# Minibinder variants against a gamma-butyrobetaine hydroxylase-like domain

The binder covered a β-strand near the target's N-terminus, the loops at either end of it, and an adjoining hydrophobic patch. The target was a gamma-butyrobetaine hydroxylase-like N-terminal domain-containing protein from Pseudomonadota, and the binder was a 90-residue minibinder.

Target sequence: MIPENIILSENKKELTLEYGATKSVMSAEFLRVNSPSAEVKGHSPAQKKTVSGKRAVSINSIELVGNYAIKLIFDDGHATGIYTWQYLKELFNGKDKIWKEYITELRKKGLNRD

Starting binder: MVEIIIELFPDLGLSFFVLESREERSPRGERILLRRMVATVSEDGREYEVEVELRVSARKLREVLRRNLRRIKAAARRGRPGAVLEITDN

Modelled complex:
Amino acid sequence: MIPENIILSENKKELTLEYGATKSVMSAEFLRVNSPSAEVKGHSPAQKKTVSGKRAVSINSIELVGNYAIKLIFDDGHATGIYTWQYLKELFNGKDKIWKEYITELRKKGLNRD
Amino acid sequence: MVEIIIELFPDLGLSFFVLESREERSPRGERILLRRMVATVSEDGREYEVEVELRVSARKLREVLRRNLRRIKAAARRGRPGAVLEITDN
Repeated sequence: MIPENIILSENKKELTLEYGATKSVMSAEFLRVNSPSAEVKGHSPAQKKTVSGKRAVSINSIELVGNYAIKLIFDDGHATGIYTWQYLKELFNGKDKIWKEYITELRKKGLNRD
Repeated sequence: MVEIIIELFPDLGLSFFVLESREERSPRGERILLRRMVATVSEDGREYEVEVELRVSARKLREVLRRNLRRIKAAARRGRPGAVLEITDN
């Protein structure tokens, strides 16, 4: 499903996708640590990297990629993640679970958000 | 800082980067959108841009954009610096 509006907050730390009457709000940090780029996702679940230290990250800009995705350009220089409409929906639908798993993984590896 | 707002009309081949937006109520109570935007038109693997000012009822926005597609595409292809296409409800 393609959103009708894409809104980046004034402080650049929240991305809102509007689908008629419903909204999905995701933080820049959440999007950054779940970037679909090969650097983050790898080729398999075993190659997935736990990205840490991104509490303060913001989205500098948004580029449309055809009519099927957006590219998010983050202030830490990460600009390789192409977020399809489907992936954005999956991230929002699983947001709470994905976030809790991420925090648990940080703890297991002795990493943090700072 | 201000919000970045992008409006998508993929069925029309249009996207808008909204520069300014406000709303008024008509005497009959309709929401009237007053916007200044940069329209991006994707056609034949190329992208063209044109600045658009519009004054349209919110309810009719999609219809008015559809009716004006040829005008928007033509203005974008001309690419005149500083040109602004004005669009209103009939």

All structures and changes in binding were computed, not measured.

At the start, the binder's first strand paired with the target's strand: binder Ile4, Ile6 and Leu8 made backbone hydrogen bonds to target Leu8, Ile6 and Glu4, respectively. Each mutant was made from, and compared with, the working design, meaning the best binder up to that point.

## Leu8→Glu

Binder Leu8 nestled among target Pro3, Ile6, Leu64 and Trp85. With glutamate there, the binder was predicted to hold the target far more loosely. It could not be placed reliably, probably because burying a charge among these nonpolar side chains is costly.

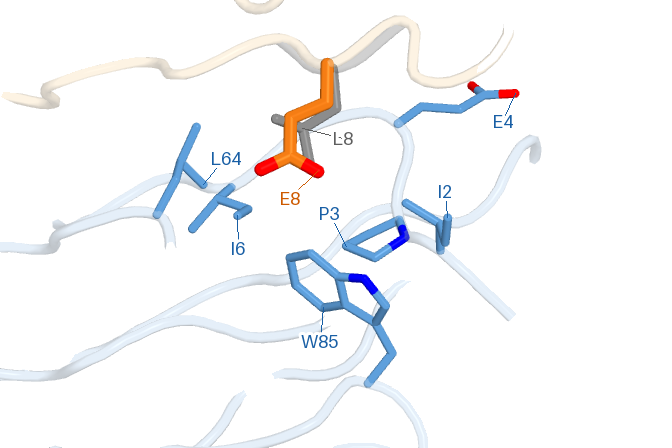
Leu8→Glu laid onto the earlier pose near target Pro3, Ile6, Leu64 and Trp85, with the old side chain gray, the new one orange and target residues blue. The close-ups each come from a single predicted structure, whose polar contacts are dashed; the text goes by what most predictions agree on, which may be fewer bonds.

## Val2→Leu

Val2, in the binder's N-terminal loop, only grazed target Glu10. The leucine mutant was predicted to be affinity-neutral and was not kept. Leucine made the same faint contact, so its extra carbon apparently added little.

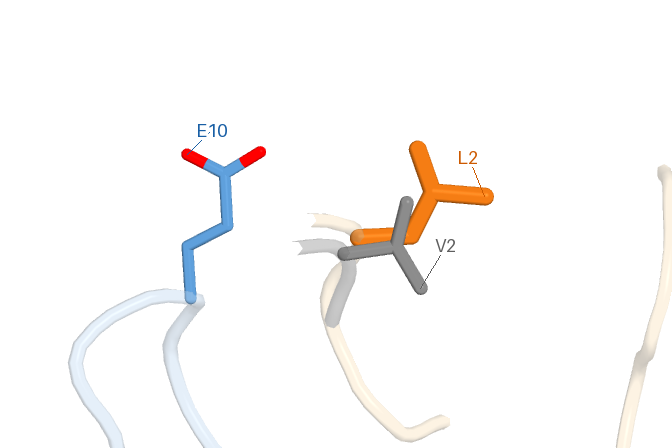
Val2→Leu beside target Glu10.

## Ile6→Leu

The side chain of binder Ile6 rested against target Ile62 and Leu64. If it became leucine, binding was expected to be poorer. No dependable bound structure emerged. Since the two residues are isomers, shape probably mattered as well as hydrophobicity.

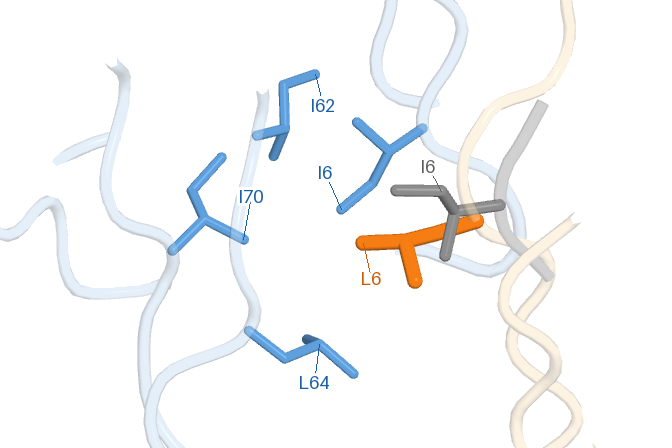
Ile6→Leu with target Ile6, Ile62, Leu64 and Ile70.

## Ile6→Met

Methionine replaced the same isoleucine over target Ile62 and Leu64. For this swap, predicted binding was lower, and the pose was uncertain. Like leucine, methionine lacks the β-branching that favors a strand, which may explain both results.

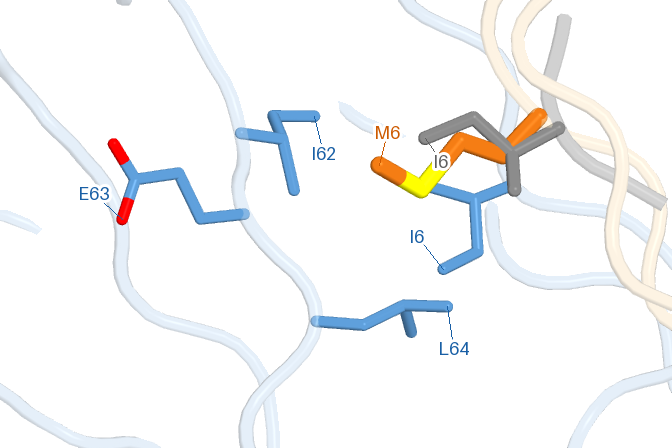
Ile6→Met with target Ile6, Ile62 and Leu64.

## Glu3→Arg

Binder Glu3, just ahead of the first strand, lay against target Ile7 and Ser9. With arginine there, the binder was predicted to bind more loosely. The model gave no trustworthy contacts to explain the loss.

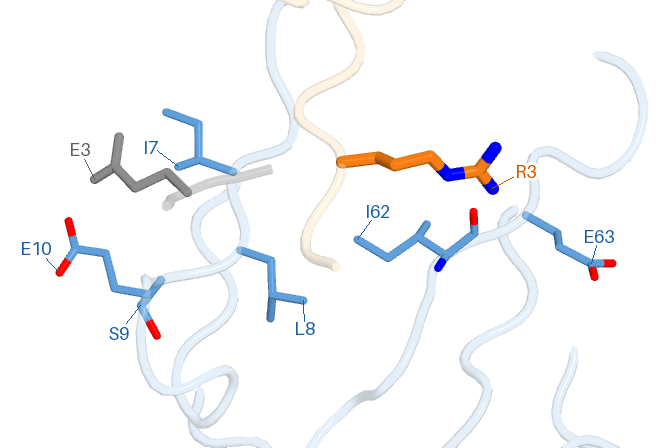
Glu3→Arg laid onto the earlier pose near target Ile7, Ser9 and Glu10.

## Met1→Phe

Binder Met1 brushed target Glu10 and Lys12. The phenylalanine mutant was classed as affinity-reducing in the prediction, and its placement was unclear. An aromatic ring may have been a poor match for this charged loop.

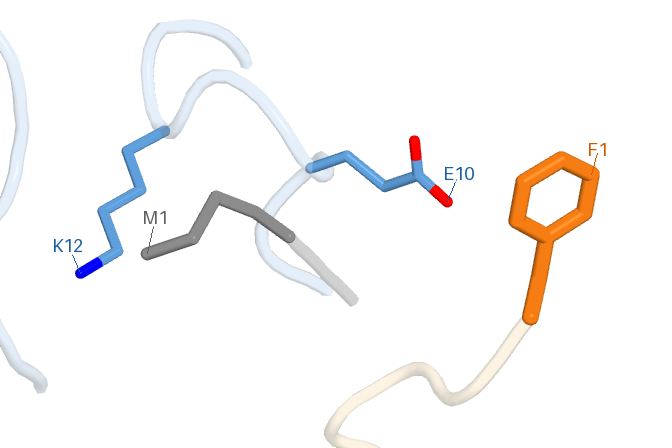
Met1→Phe laid onto the earlier pose near target Glu10 and Lys12.

## Met1→Tyr/Glu3→Asp

Tyrosine replaced binder Met1 near target Glu10 and Lys12, while aspartate shortened binder Glu3 beside target Ile7 and Ser9. If both swaps were made, binding was expected to be poorer. The complex was not modelled with confidence, and either swap could have been responsible.

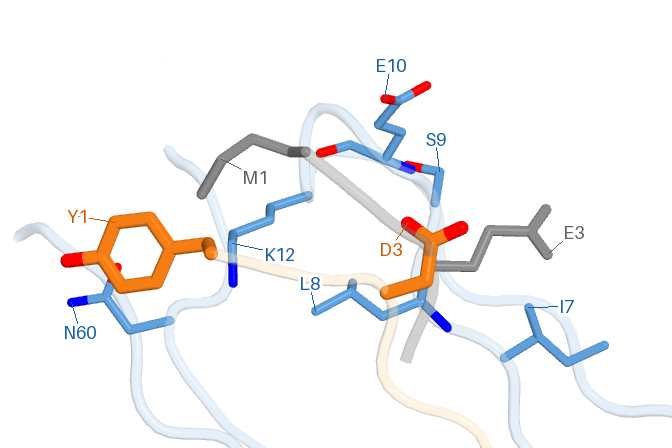
Met1→Tyr/Glu3→Asp with target Ile7, Ser9, Glu10 and Lys12.

## Val2→Glu

Glutamate replaced binder Val2, which had skimmed target Glu10. For this swap, predicted binding was higher, and the mutant became the working design. Glu2 lightly touched target Lys12 as well as Glu10. Attraction to the lysine may have helped, although no salt bridge appeared.

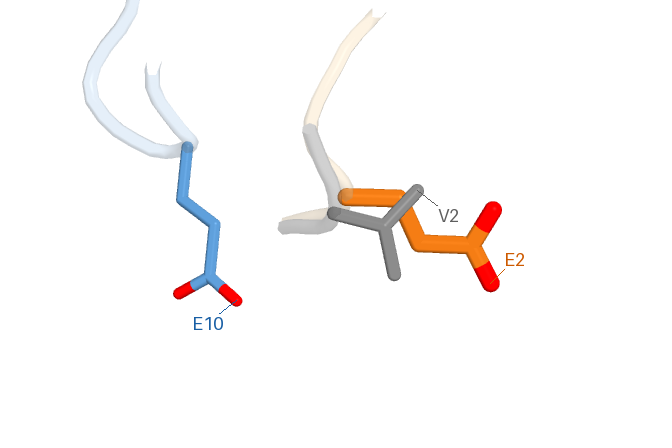
Val2→Glu beside target Glu10.

## Glu2→Tyr/Glu3→Arg

This pair removed two binder acids, Glu2 near target Glu10 and Lys12, and Glu3 against target Ile7 and Ser9. The mutant was predicted to bind far more loosely and had no reliable pose. Losing the newly added acid may have compounded the cost seen earlier with Arg3, but the effects were not separated.

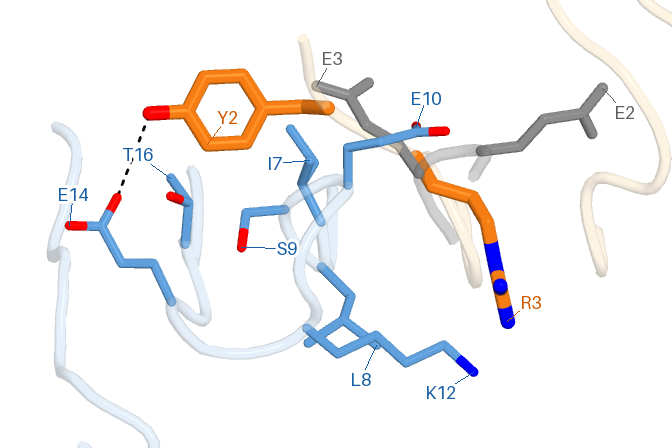
Glu2→Tyr/Glu3→Arg with target Ile7, Ser9, Glu10 and Lys12.

## Pro10→Ile

Binder Pro10, in the loop after the first strand, leaned on target Ile2. The isoleucine mutant was predicted to be strongly affinity-reducing, with no well-defined bound arrangement. Both residues are nonpolar, so proline's ring and its restraint on the backbone were probably what counted.

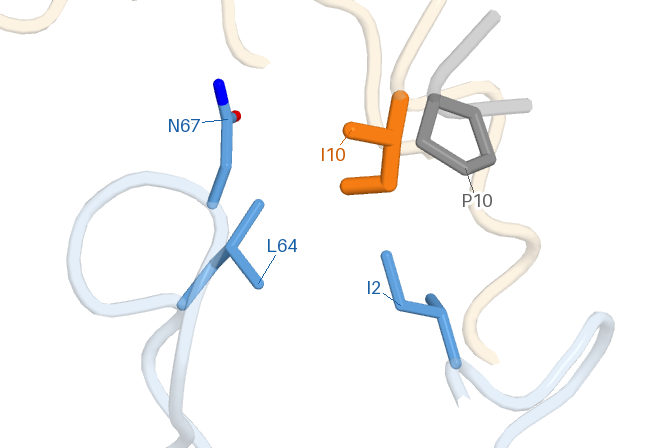
Pro10→Ile with target Ile2, Leu64 and Asn67.

## Leu61→Arg

Leu61, in the binder's first helix, had no lasting contact with the target. If it became arginine, binding was expected to be better, and the swap joined Glu2 in the working design. Arg61 made no consistent contact either, so the interface did not explain the gain.

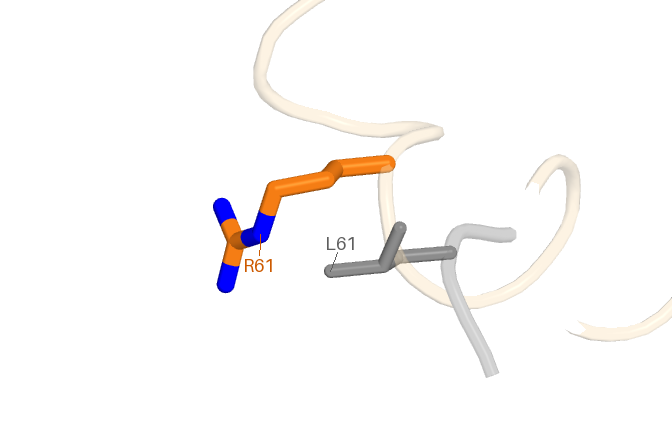
Leu61→Arg, with no target residue close enough to draw.

## Arg62→Thr

Next along that helix, binder Arg62 lay against target Glu4 and formed a salt bridge with it. For the threonine mutant, computed binding was lower. Thr62 lost the contact, presumably because it had neither the reach nor the charge.

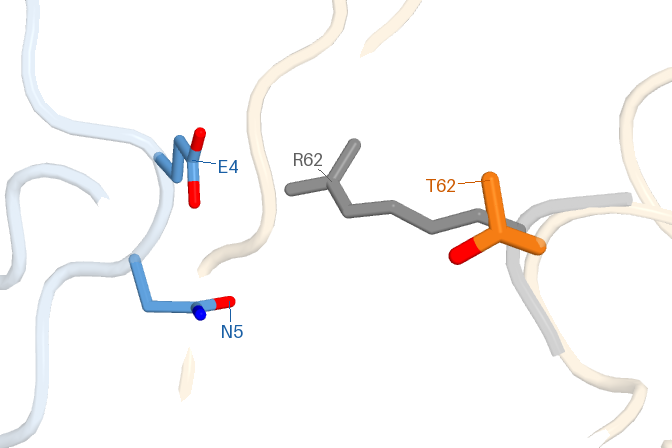
Arg62→Thr with target Glu4 and Asn5.

## Ile6→Thr

Threonine kept the β-branch of binder Ile6 but brought a hydroxyl to its site on target Ile62 and Leu64. The mutant was predicted to bind far more loosely and could not be positioned with confidence. Branching alone seemed insufficient without nonpolar bulk to cover the patch.

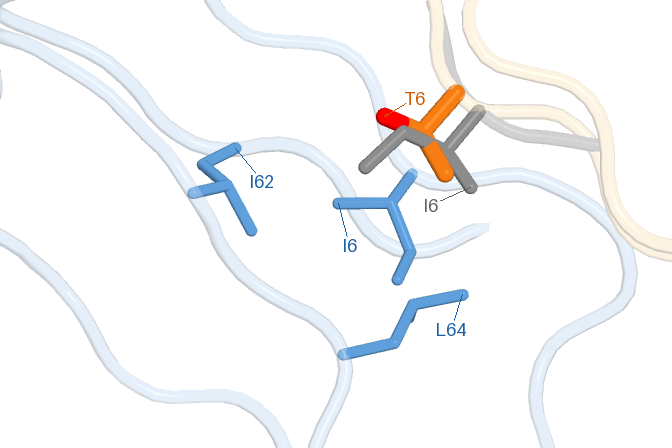
Ile6→Thr laid onto the earlier pose near target Ile6, Ile62 and Leu64.

## Glu3→Leu

In the working design, binder Glu3 now rested on target Ser9. The leucine mutant was classed as affinity-reducing in the prediction. Leu3 gave up that contact and only brushed target Leu8 and Glu10, suggesting a poor fit to the polar loop.

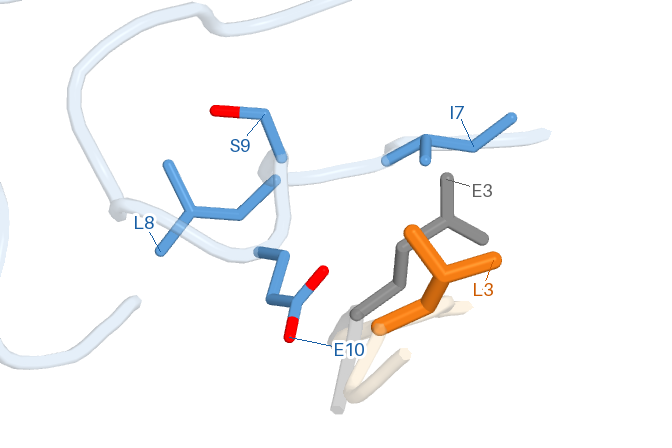
Glu3→Leu with target Leu8, Ser9 and Glu10.

## Met1→Gln/Glu3→Arg

Glutamine replaced binder Met1, by now against target Lys12, and arginine replaced binder Glu3 on target Ser9. If both swaps were made, binding was expected to be far better, and both entered the working design. Gln1 met target Glu10, while Arg3 spanned target Ser9 and Glu10.

An amide and a positive charge plausibly suited that acid. Yet Arg3 had fared worse both alone and with Tyr2, so any benefit from it probably depended on Gln1, Glu2 or Arg61. Gln1 was never tried alone, and neither swap could be given the credit.

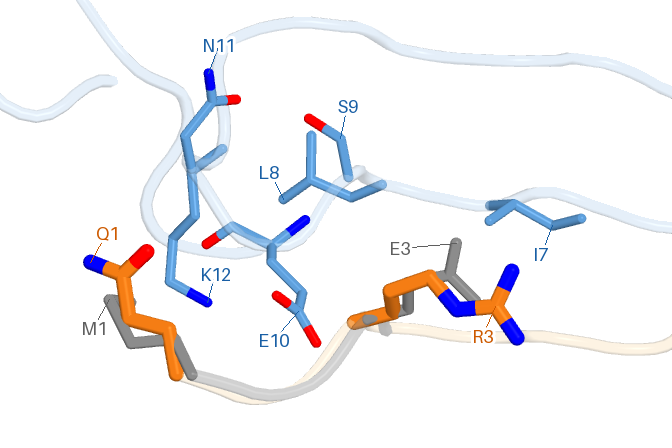
Met1→Gln/Glu3→Arg with target Ser9, Glu10 and Lys12.

## Glu7→Thr

Binder Glu7, in the first strand, lay alongside target Asn5. For the threonine mutant, predicted binding was lower. Thr7 formed a hydrogen bond to Asn5, but binder Gln1 lost its contact with target Glu10. The new bond apparently did not repay the lost packing.

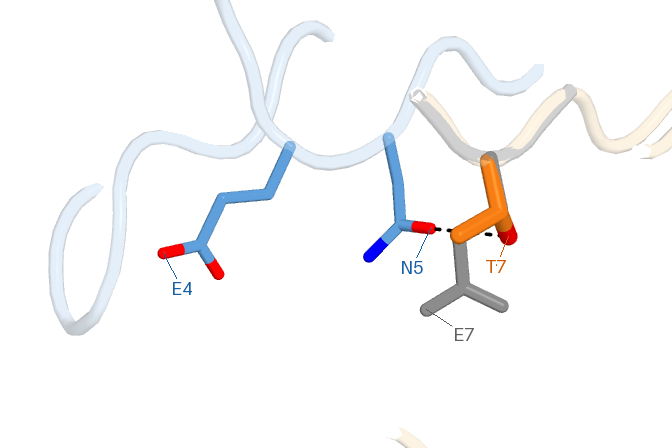
Glu7→Thr with target Glu4 and Asn5.

## Arg62→Val

Valine replaced binder Arg62, the salt-bridge partner of target Glu4. This binder was predicted to hold the target far more loosely. Like threonine, valine kept no regular contact with the target, again pointing to a need for a long, positive side chain.

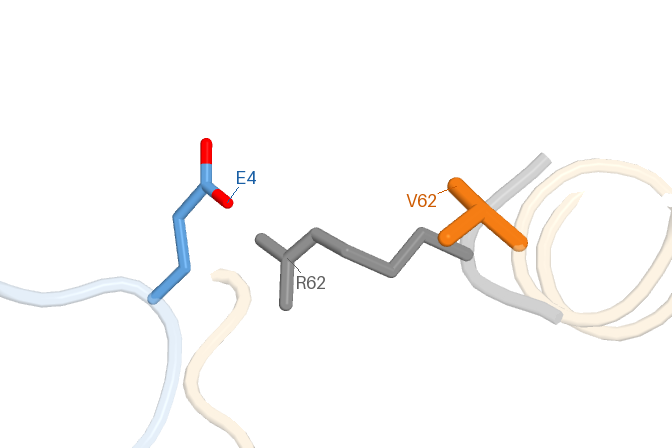
Arg62→Val beside target Glu4.

## Arg3→Tyr/Glu7→Met

Binder Arg3 had contacted target Ser9 and Glu10, and binder Glu7 had contacted target Asn5. The mutant with tyrosine and methionine in their places was predicted to be strongly affinity-reducing.

Tyr3 lay across target Leu8, Ser9 and Glu10, while Met7 scarcely reached target Glu4 and Asn5. Binder Ile4 and Leu8 gained contacts with target Ile62 and Pro3, respectively, but binder Ile5 left target Ile7. The strand may have settled less favorably despite the added contacts, and neither swap could be singled out.

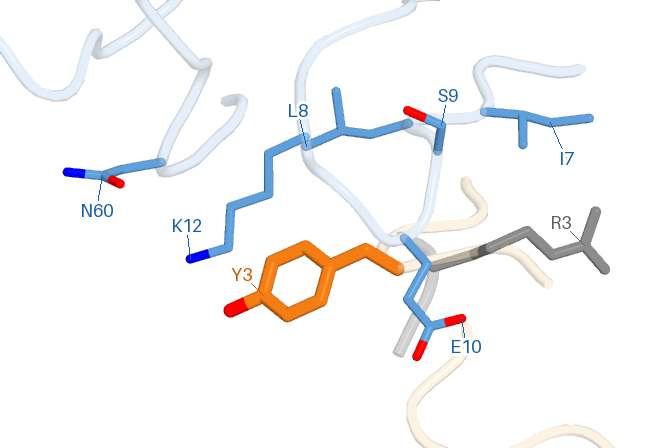
Arg3→Tyr with target Leu8, Ser9 and Glu10.

## Glu7→Thr/Leu8→Tyr

Threonine replaced binder Glu7 beside target Asn5, and tyrosine replaced binder Leu8 against target Ile6, Leu64 and Trp85. If both swaps were made, binding was expected to be far poorer. No reliable complex was obtained. Thr7 alone had cost less, so the tyrosine probably added to the loss, being too large or polar for the site.

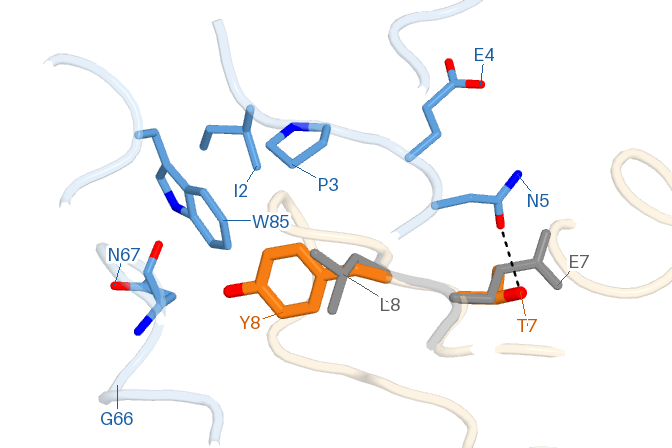
Glu7→Thr/Leu8→Tyr with target Pro3, Glu4, Asn5 and Trp85.

## Met1→Gln/Val2→Glu/Glu3→Arg/Leu61→Arg

The best design overall carried these four swaps. It ranked far above the start in predicted binding, and its interface was modelled with confidence.

Final binder: QERIIIELFPDLGLSFFVLESREERSPRGERILLRRMVATVSEDGREYEVEVELRVSARKRREVLRRNLRRIKAAARRGRPGAVLEITDN

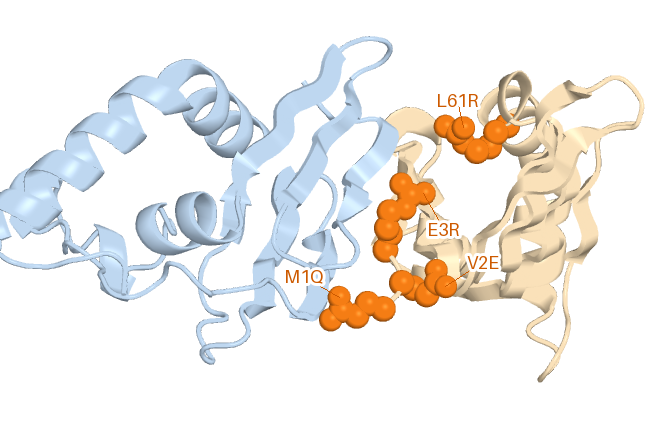
The whole final complex, with the target pale blue, the binder pale orange and side chains that differ from the start as orange spheres.

The predictions favored a binder strand paired to the target through the backbones of Ile4, Ile6 and Leu8, with binder Ile5 against target Ile7. Binder position 6 did best with isoleucine over target Ile62 and Leu64, and position 8 with leucine against target Ile6, Leu64 and Trp85. Around this core, the preferred binder residues were Glu7 beside target Asn5, Pro10 on target Ile2, and Arg62 bridging to target Glu4.

At the target loop from Ser9 to Lys12, the predictions favored the binder's polar Gln1, Glu2 and Arg3 as a set. They also favored binder Arg61, for no evident structural reason. They argued against polar or differently shaped side chains at binder positions 6 and 8, isoleucine in place of Pro10, and short, uncharged residues at position 62. Aromatic residues at the first three positions were disfavored too, though mostly in paired swaps.